# Mutating a nanobody against a plant ubiquitin-like protein

The target was a ubiquitin-like domain-containing protein from Embryophyta.

Target sequence: MSMYIRVKRSKTTYFIQCEPTETILNVKEKLQNLTDQPATDQRLILVGTGEVLEDSKSLADQKVENDAVVALTLRKDDNEFEEVNIVRPNDYCQSVDGDGSKW

Starting nanobody, numbered sequentially along the chain: EVQLVESGGGLVQPGGSLRLSCAASGFTFSDYEMGWFRQAPGQEREFVAWIDWDGRTTYYSDSAKGRFTISRDNAKNTVYLQMNSLKPEDTGVYFCAKDTYDEEAGDWTHSWGQGTQVTVSS

Co-folded model of the target and the binder:
Amino acid sequence: MSMYIRVKRSKTTYFIQCEPTETILNVKEKLQNLTDQPATDQRLILVGTGEVLEDSKSLADQKVENDAVVALTLRKDDNEFEEVNIVRPNDYCQSVDGDGSKW
Amino acid sequence: EVQLVESGGGLVQPGGSLRLSCAASGFTFSDYEMGWFRQAPGQEREFVAWIDWDGRTTYYSDSAKGRFTISRDNAKNTVYLQMNSLKPEDTGVYFCAKDTYDEEAGDWTHSWGQGTQVTVSS
């Protein structure tokens, strides 16, 4: 049975259709076609758990369910990945005197 | 309160066309990504189309590509699904969806409309 996941980075959502038995590496290869970023520069994090998804394991092995949100972060210089940054709307109380809202 | 009201469904022959509308209220529509999903009886709800907040980026399921077009009119708080070349397998209830971050869950959820029935039959 096919599934999809929603991969989010900044203001962008990528919808990735996949099978539960596919590996995270397979997902990153699909994302490479959309982002022009090689799989080795990608890190995927399951938002609901905060866990980093491992390339060699399947979506099912890591409890990634249909419609799940996965954060994409890209490799920076020096073998580091950027921090998770997913933009969300703030409908109320846009305060110019605060530090800003977290997502 | 968030309200999503779908309309435009109906009975149509194979090869026909329908245009679905989803009227949105209760939130700042132009700040949110929106989508269309569908559900046939006895099946799980499946993704059809997605559009970002300003309408520049869209995604389609494999079954929708080339036949369906999602669009939005932020001045009217409305998202649309133009469905062409309809097939019997497109039959189902079509739901408008808003993507919302749920602070308590620490994750994204969908807000759904009540759905509009599309039936493709000769």
């Amino acid at each position: 049975m096919s599934m999809y996941i929603r991969v989010k980075r900044s203001k962008t959502t990528y919808f990735i259709q996949c099978e539960p038995t596919e590996t995270i590496l397979n997902v990153k290869e699909k994302l490479q076609n959309l982002t022009d970023q090689p799989a080795t520069d990608q890190r995927l994090i399951l938002v609901g758990t905060g866990e980093v998804l491992e390339d060699s394991k399947s979506l099912a092995d890591q409890k990634v369910e249909n419609d799940a949100v996965v954060a994409l972060t890209l490799r920076k210089d020096d073998n580091e990945f950027e921090e998770v940054n997913i933009v969300r709307p703030n409908d109320y109380c846009q305060s110019v005197d605060g530090d800003g809202s977290k997502w | 309160e968030v309200q999503l009201v779908e309309s435009g469904g109906g009975l149509v022959q194979p090869g026909g066309s329908l245009r679905l509308s989803c009227a949105a209220s209760g939130f700042t529509f132009s700040d949110y990504e929106m989508g269309w999903f569908r559900q046939a009886p006895g099946q799980e709800r499946e993704f059809v189309a997605w559009i970002d907040w300003d309408g520049r980026t869209t995604y389609y399921s494999d079954s929708a590509k080339g036949r369906f077009t999602i669009s939005r009119d932020n001045a009217k708080n409305t998202v649309y699904l133009q469905m062409n070349s309809l097939k019997p397998e497109d039959t189902g209830v079509y739901f408008c969806a808003k993507d919302t971050y749920d602070e308590e869950a620490g994750d994204w959820t969908h807000s759904w409309g009540q759905g509009t029935q599309v039936t493709v039959s000769s």

Every structure and every effect on binding described here was predicted computationally, and none was measured.

## CDR1 and the target loop around P89

The first mutant combined F to I at position 27 with Y to I at position 32, and predicted binding was essentially unchanged. F27 had made no consistent contact, and I27 only grazed target P89. I32 rested against that proline as Y32 had, suggesting that this contact did not require an aromatic ring. The starting nanobody remained the template, the design on which new mutations were made.

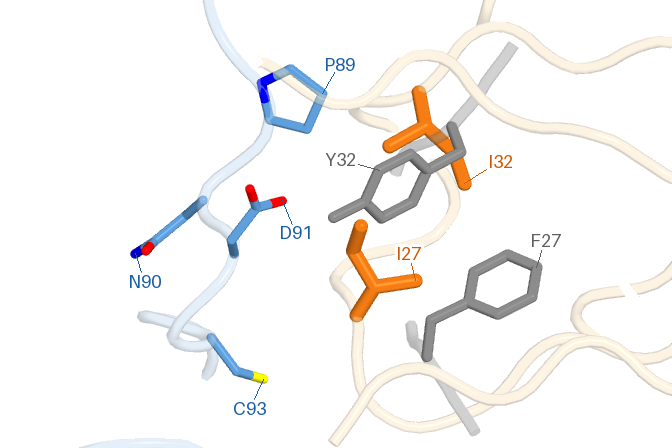
Y to I at position 32 and F to I at position 27 near target P89 and N90, with old side chains gray, new ones orange and target residues blue. The close-ups each come from a single predicted structure, whose polar contacts are dashed; a bond that most other predictions lack is treated as absent in the text.

## CDR3 and the target strands

With W to Y at position 108 and H to R at position 110, the modelled interface improved. Y108 still lay against target K8 and V69, exchanging I86 for V47. R110 replaced histidine's hydrogen bond to target D67 with a salt bridge, which may have outweighed its closeness to the positive target R6. Framework D62 also gained a hydrogen bond to target Q17. Neither mutation could be credited alone, and both entered the template.

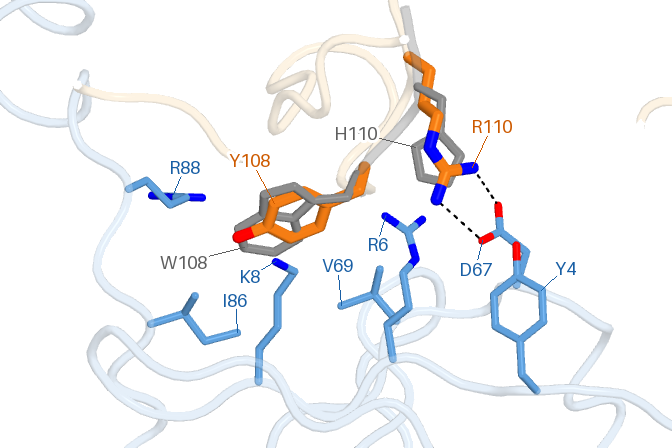
W to Y at position 108 and H to R at position 110, with target R6, K8, D67 and V69.

Pairing D to G at position 31 with Y to D at position 108 sharply reduced predicted binding. No reliable pose emerged, so only the old contacts offered clues. Glycine removed the CDR1 side chain that met target P89, while aspartate put a charge where a ring had covered the hydrophobic target V47 and V69.

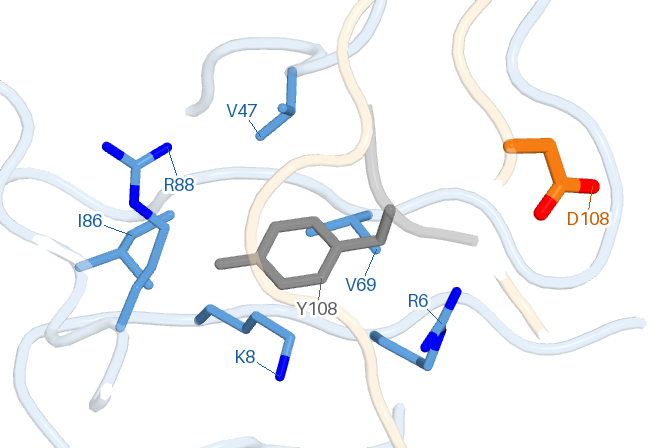
Y to D at position 108, laid onto the template's pose near target K8, V47 and V69.

The modelled interface deteriorated badly after W to V at position 50 and D to I at position 107. In CDR2, W50 had spanned target strand residues T13 and F15, whereas the smaller valine reached only F15. I107 scarcely met target G48, where D107 had rested, and the nanobody shifted. Looser packing at either site could have been responsible.

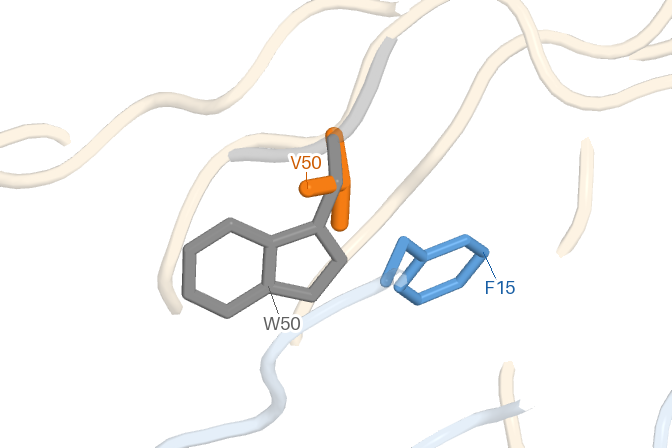
W to V at position 50 beside target F15, with the old binder laid onto the new pose.

## The acidic residues facing target R6 and K8

E to D at position 33, together with T to G at position 100, was expected to hurt binding. E33 in CDR1 had formed a salt bridge with target K8 and a hydrogen bond to target T13. Aspartate, with the same charge but one carbon less, made neither, and the pose moved. T100 had lacked a stable contact, though glycine may have made CDR3 more flexible.

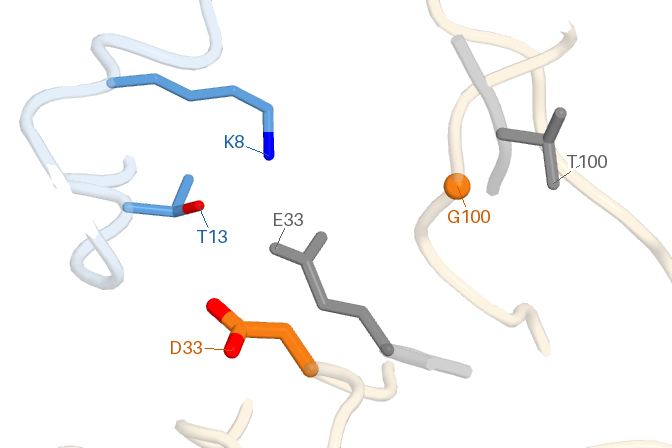
E to D at position 33 and T to G at position 100, with target K8 and T13.

When E to D at position 33 was paired with D to K at position 99, predicted binding fell steeply, and the nanobody could not be placed with confidence. D99 in CDR3 had formed a salt bridge with target R6. Lysine presumably turned that attraction into repulsion, compounding the shorter reach at position 33.

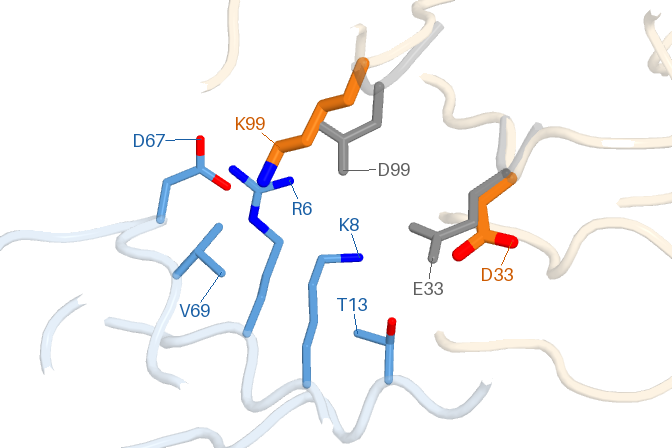
E to D at position 33 and D to K at position 99, laid onto the template's pose near target R6, K8 and T13.

D to E at position 99 with R to T at position 110 made the modelled interface much worse. In a shifted pose, E99 formed salt bridges with both target R6 and K8, but T110 only brushed target D67. The extra ion pair apparently could not make up for the altered pose and the lost bridge at position 110.

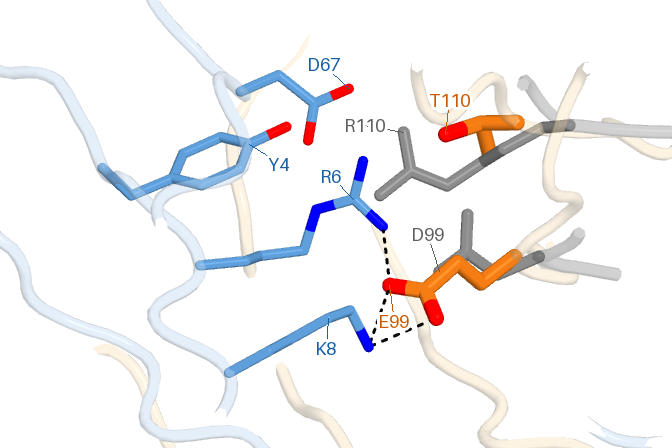
D to E at position 99 and R to T at position 110, with target R6, K8 and D67.

For E to W at position 33 plus W to Y at position 50, predicted binding was greatly reduced. W33 lay against target T12 and T13 and hydrogen-bonded to the backbone of target K11, but the salt bridge to target K8 vanished and the pose changed. Since Y50 retained both of tryptophan's partners, the missing charge was a plausible cause, though not an isolated one.

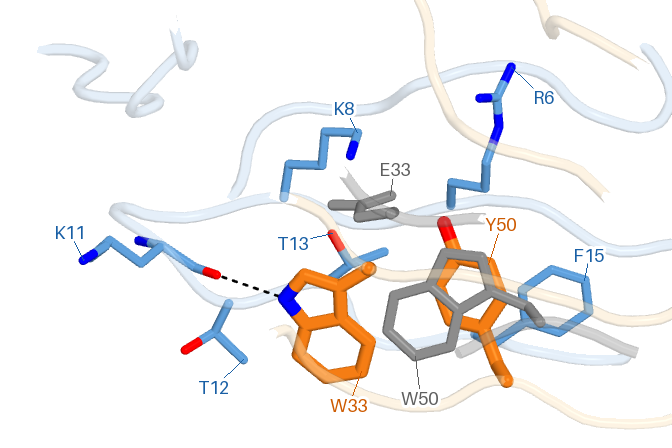
E to W at position 33 and W to Y at position 50, with target K8, K11, T13 and F15.

## The CDRs and the target loops

The mutant carrying D to F at position 31 and Y to E at position 101 was predicted to bind far less well, and it yielded no dependable pose. In the template, D31 had touched target P89 and Y101 had lain against target R88. Glutamate might seem a natural partner for arginine, but it lacks tyrosine's flat packing surface. The bulk of F31 may also have interfered.

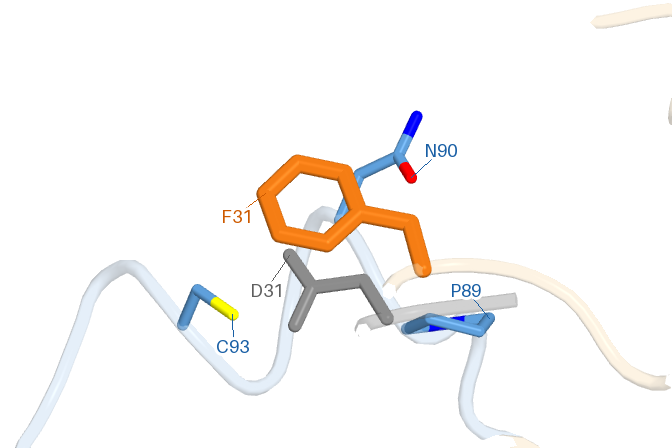
D to F at position 31 near target P89, N90 and C93.

D to N at position 107 and R to I at position 110 were together expected to hurt severely. N107 contacted target V47 in place of G48. I110 fitted against target R6 and D67, removing the close approach of two positive charges but also the salt bridge. As with threonine, the result suggested that the bridge was worth the nearby repulsion, although each mutant carried a second change.

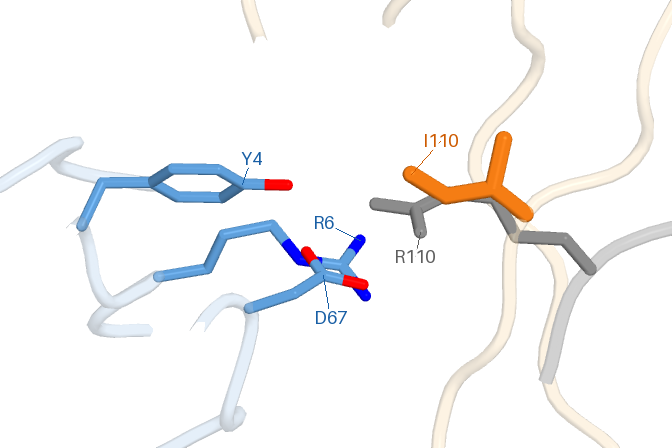
R to I at position 110 beside target Y4, R6 and D67.

The modelled interface deteriorated markedly with Y to S at position 101 and D to S at position 107. The serines hardly reached target R88 and G48, respectively, and binder D62 lost its hydrogen bond to target Q17. These small side chains probably left CDR3 too little surface against the two target loops.

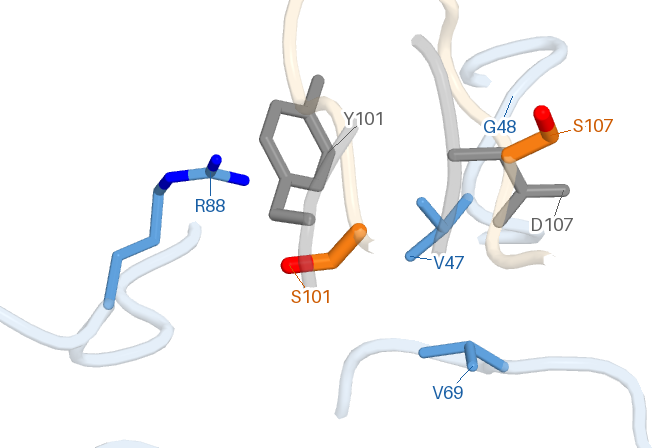
D to S at position 107 and Y to S at position 101, with target V47, G48 and R88.

Combining D to L at position 52 with D to E at position 107 reduced predicted binding. L52 in CDR2 settled against target T13, while binder W50 lost its contact with that residue. E107 kept the negative charge but only skimmed target G48, hinting that shape mattered there. New contacts elsewhere, including a hydrogen bond from binder Y32 to target D91, did not compensate.

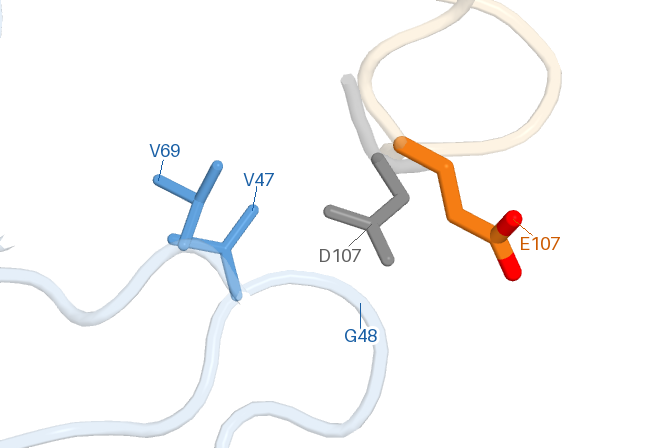
D to E at position 107 near target V47, G48 and V69.

After Y to N at position 32 and G to A at position 106, the modelled interface deteriorated. Both positions touched the target only lightly before and after, so their own contacts did not explain the result. Farther away, the hydrogen bond between binder D62 and target Q17 disappeared.

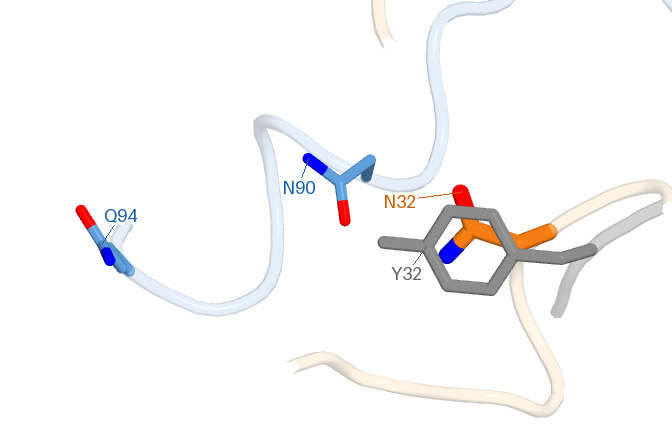
Y to N at position 32 near target N90 and Q94.

## The surface around target K8

D to T at position 99 with Y to D at position 108 cut predicted binding drastically, leaving no trustworthy pose. Threonine could not preserve the salt bridge to target R6, and aspartate was probably a poor match for target V47 and V69. Both mutants containing D108 had now lost a reliable pose, although neither tested it alone.

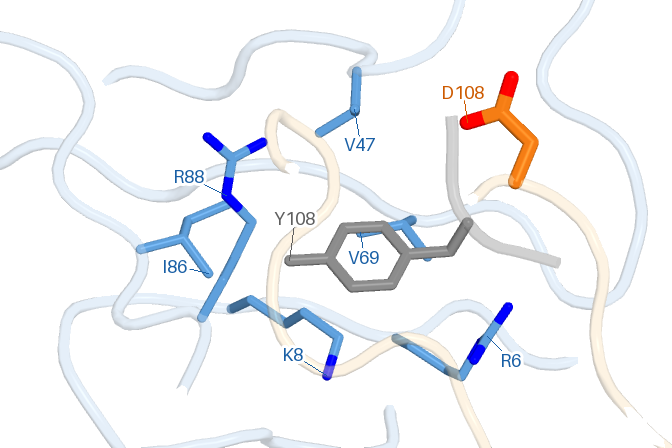
Y to D at position 108, laid onto the template's pose among target K8, V47, V69 and I86.

With W to S at position 53 and Y to W at position 108, predicted binding improved. S53 in CDR2 gave up the contact with target K11, which thus appeared dispensable. The restored W108 kept tyrosine's contacts with target K8, V47 and V69 and extended to target I86 and R88. Its larger ring system plausibly covered this patch better, though serine may also have contributed. Both mutations were carried into the template.

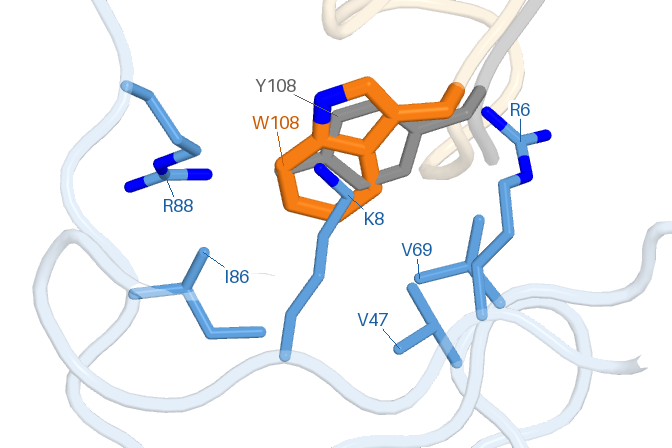
Y to W at position 108, with target K8, V47, V69, I86 and R88.

On this template, E to D at position 33 and T to G at position 100 were tried again, and predicted binding was strongly reduced. G100 made no lasting contact, while D33 again lost the salt bridge to target K8 and the hydrogen bond to target T13. The nanobody moved, and its contacts with target Q17 and G48 were lost, again suggesting that glutamate's reach helped hold the pose.

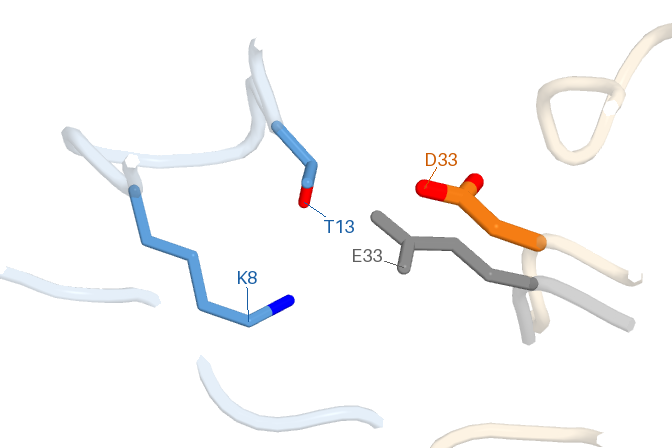
E to D at position 33 beside target K8 and T13.

## The interface as a whole

The best design differed from the start by W to S at position 53 and H to R at position 110, since position 108 had returned to tryptophan. Its interface was modelled with confidence, and predicted binding was far better than at the start.

Final sequence: EVQLVESGGGLVQPGGSLRLSCAASGFTFSDYEMGWFRQAPGQEREFVAWIDSDGRTTYYSDSAKGRFTISRDNAKNTVYLQMNSLKPEDTGVYFCAKDTYDEEAGDWTRSWGQGTQVTVSS

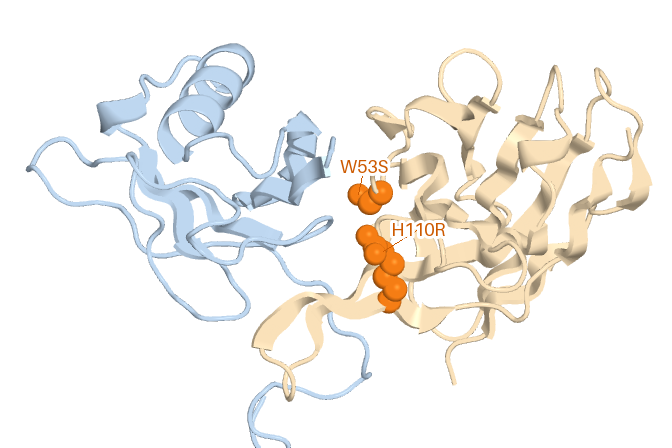
The whole final complex, with the target pale blue, the binder pale orange and side chains that differ from the start as orange spheres.

The predictions favored a binder that complemented the target's charges: glutamate at position 33 for target K8 and T13, aspartate at 99 for target R6, and arginine at 110 for target D67. Around these they favored aromatic surfaces, with binder F47, W50 and Y59 over target Y4, T13 and F15, Y101 against target R88, and W108 across target V47, V69 and I86. Aspartate at 107 suited the target loop at G48, while position 53 needed no large side chain.

Because mutations came in pairs, these individual preferences remained inferences. The predictions argued against shortening or neutralizing E33, removing the charge at 99 or 110, and putting small or acidic residues in place of the rings at 50, 101 and 108.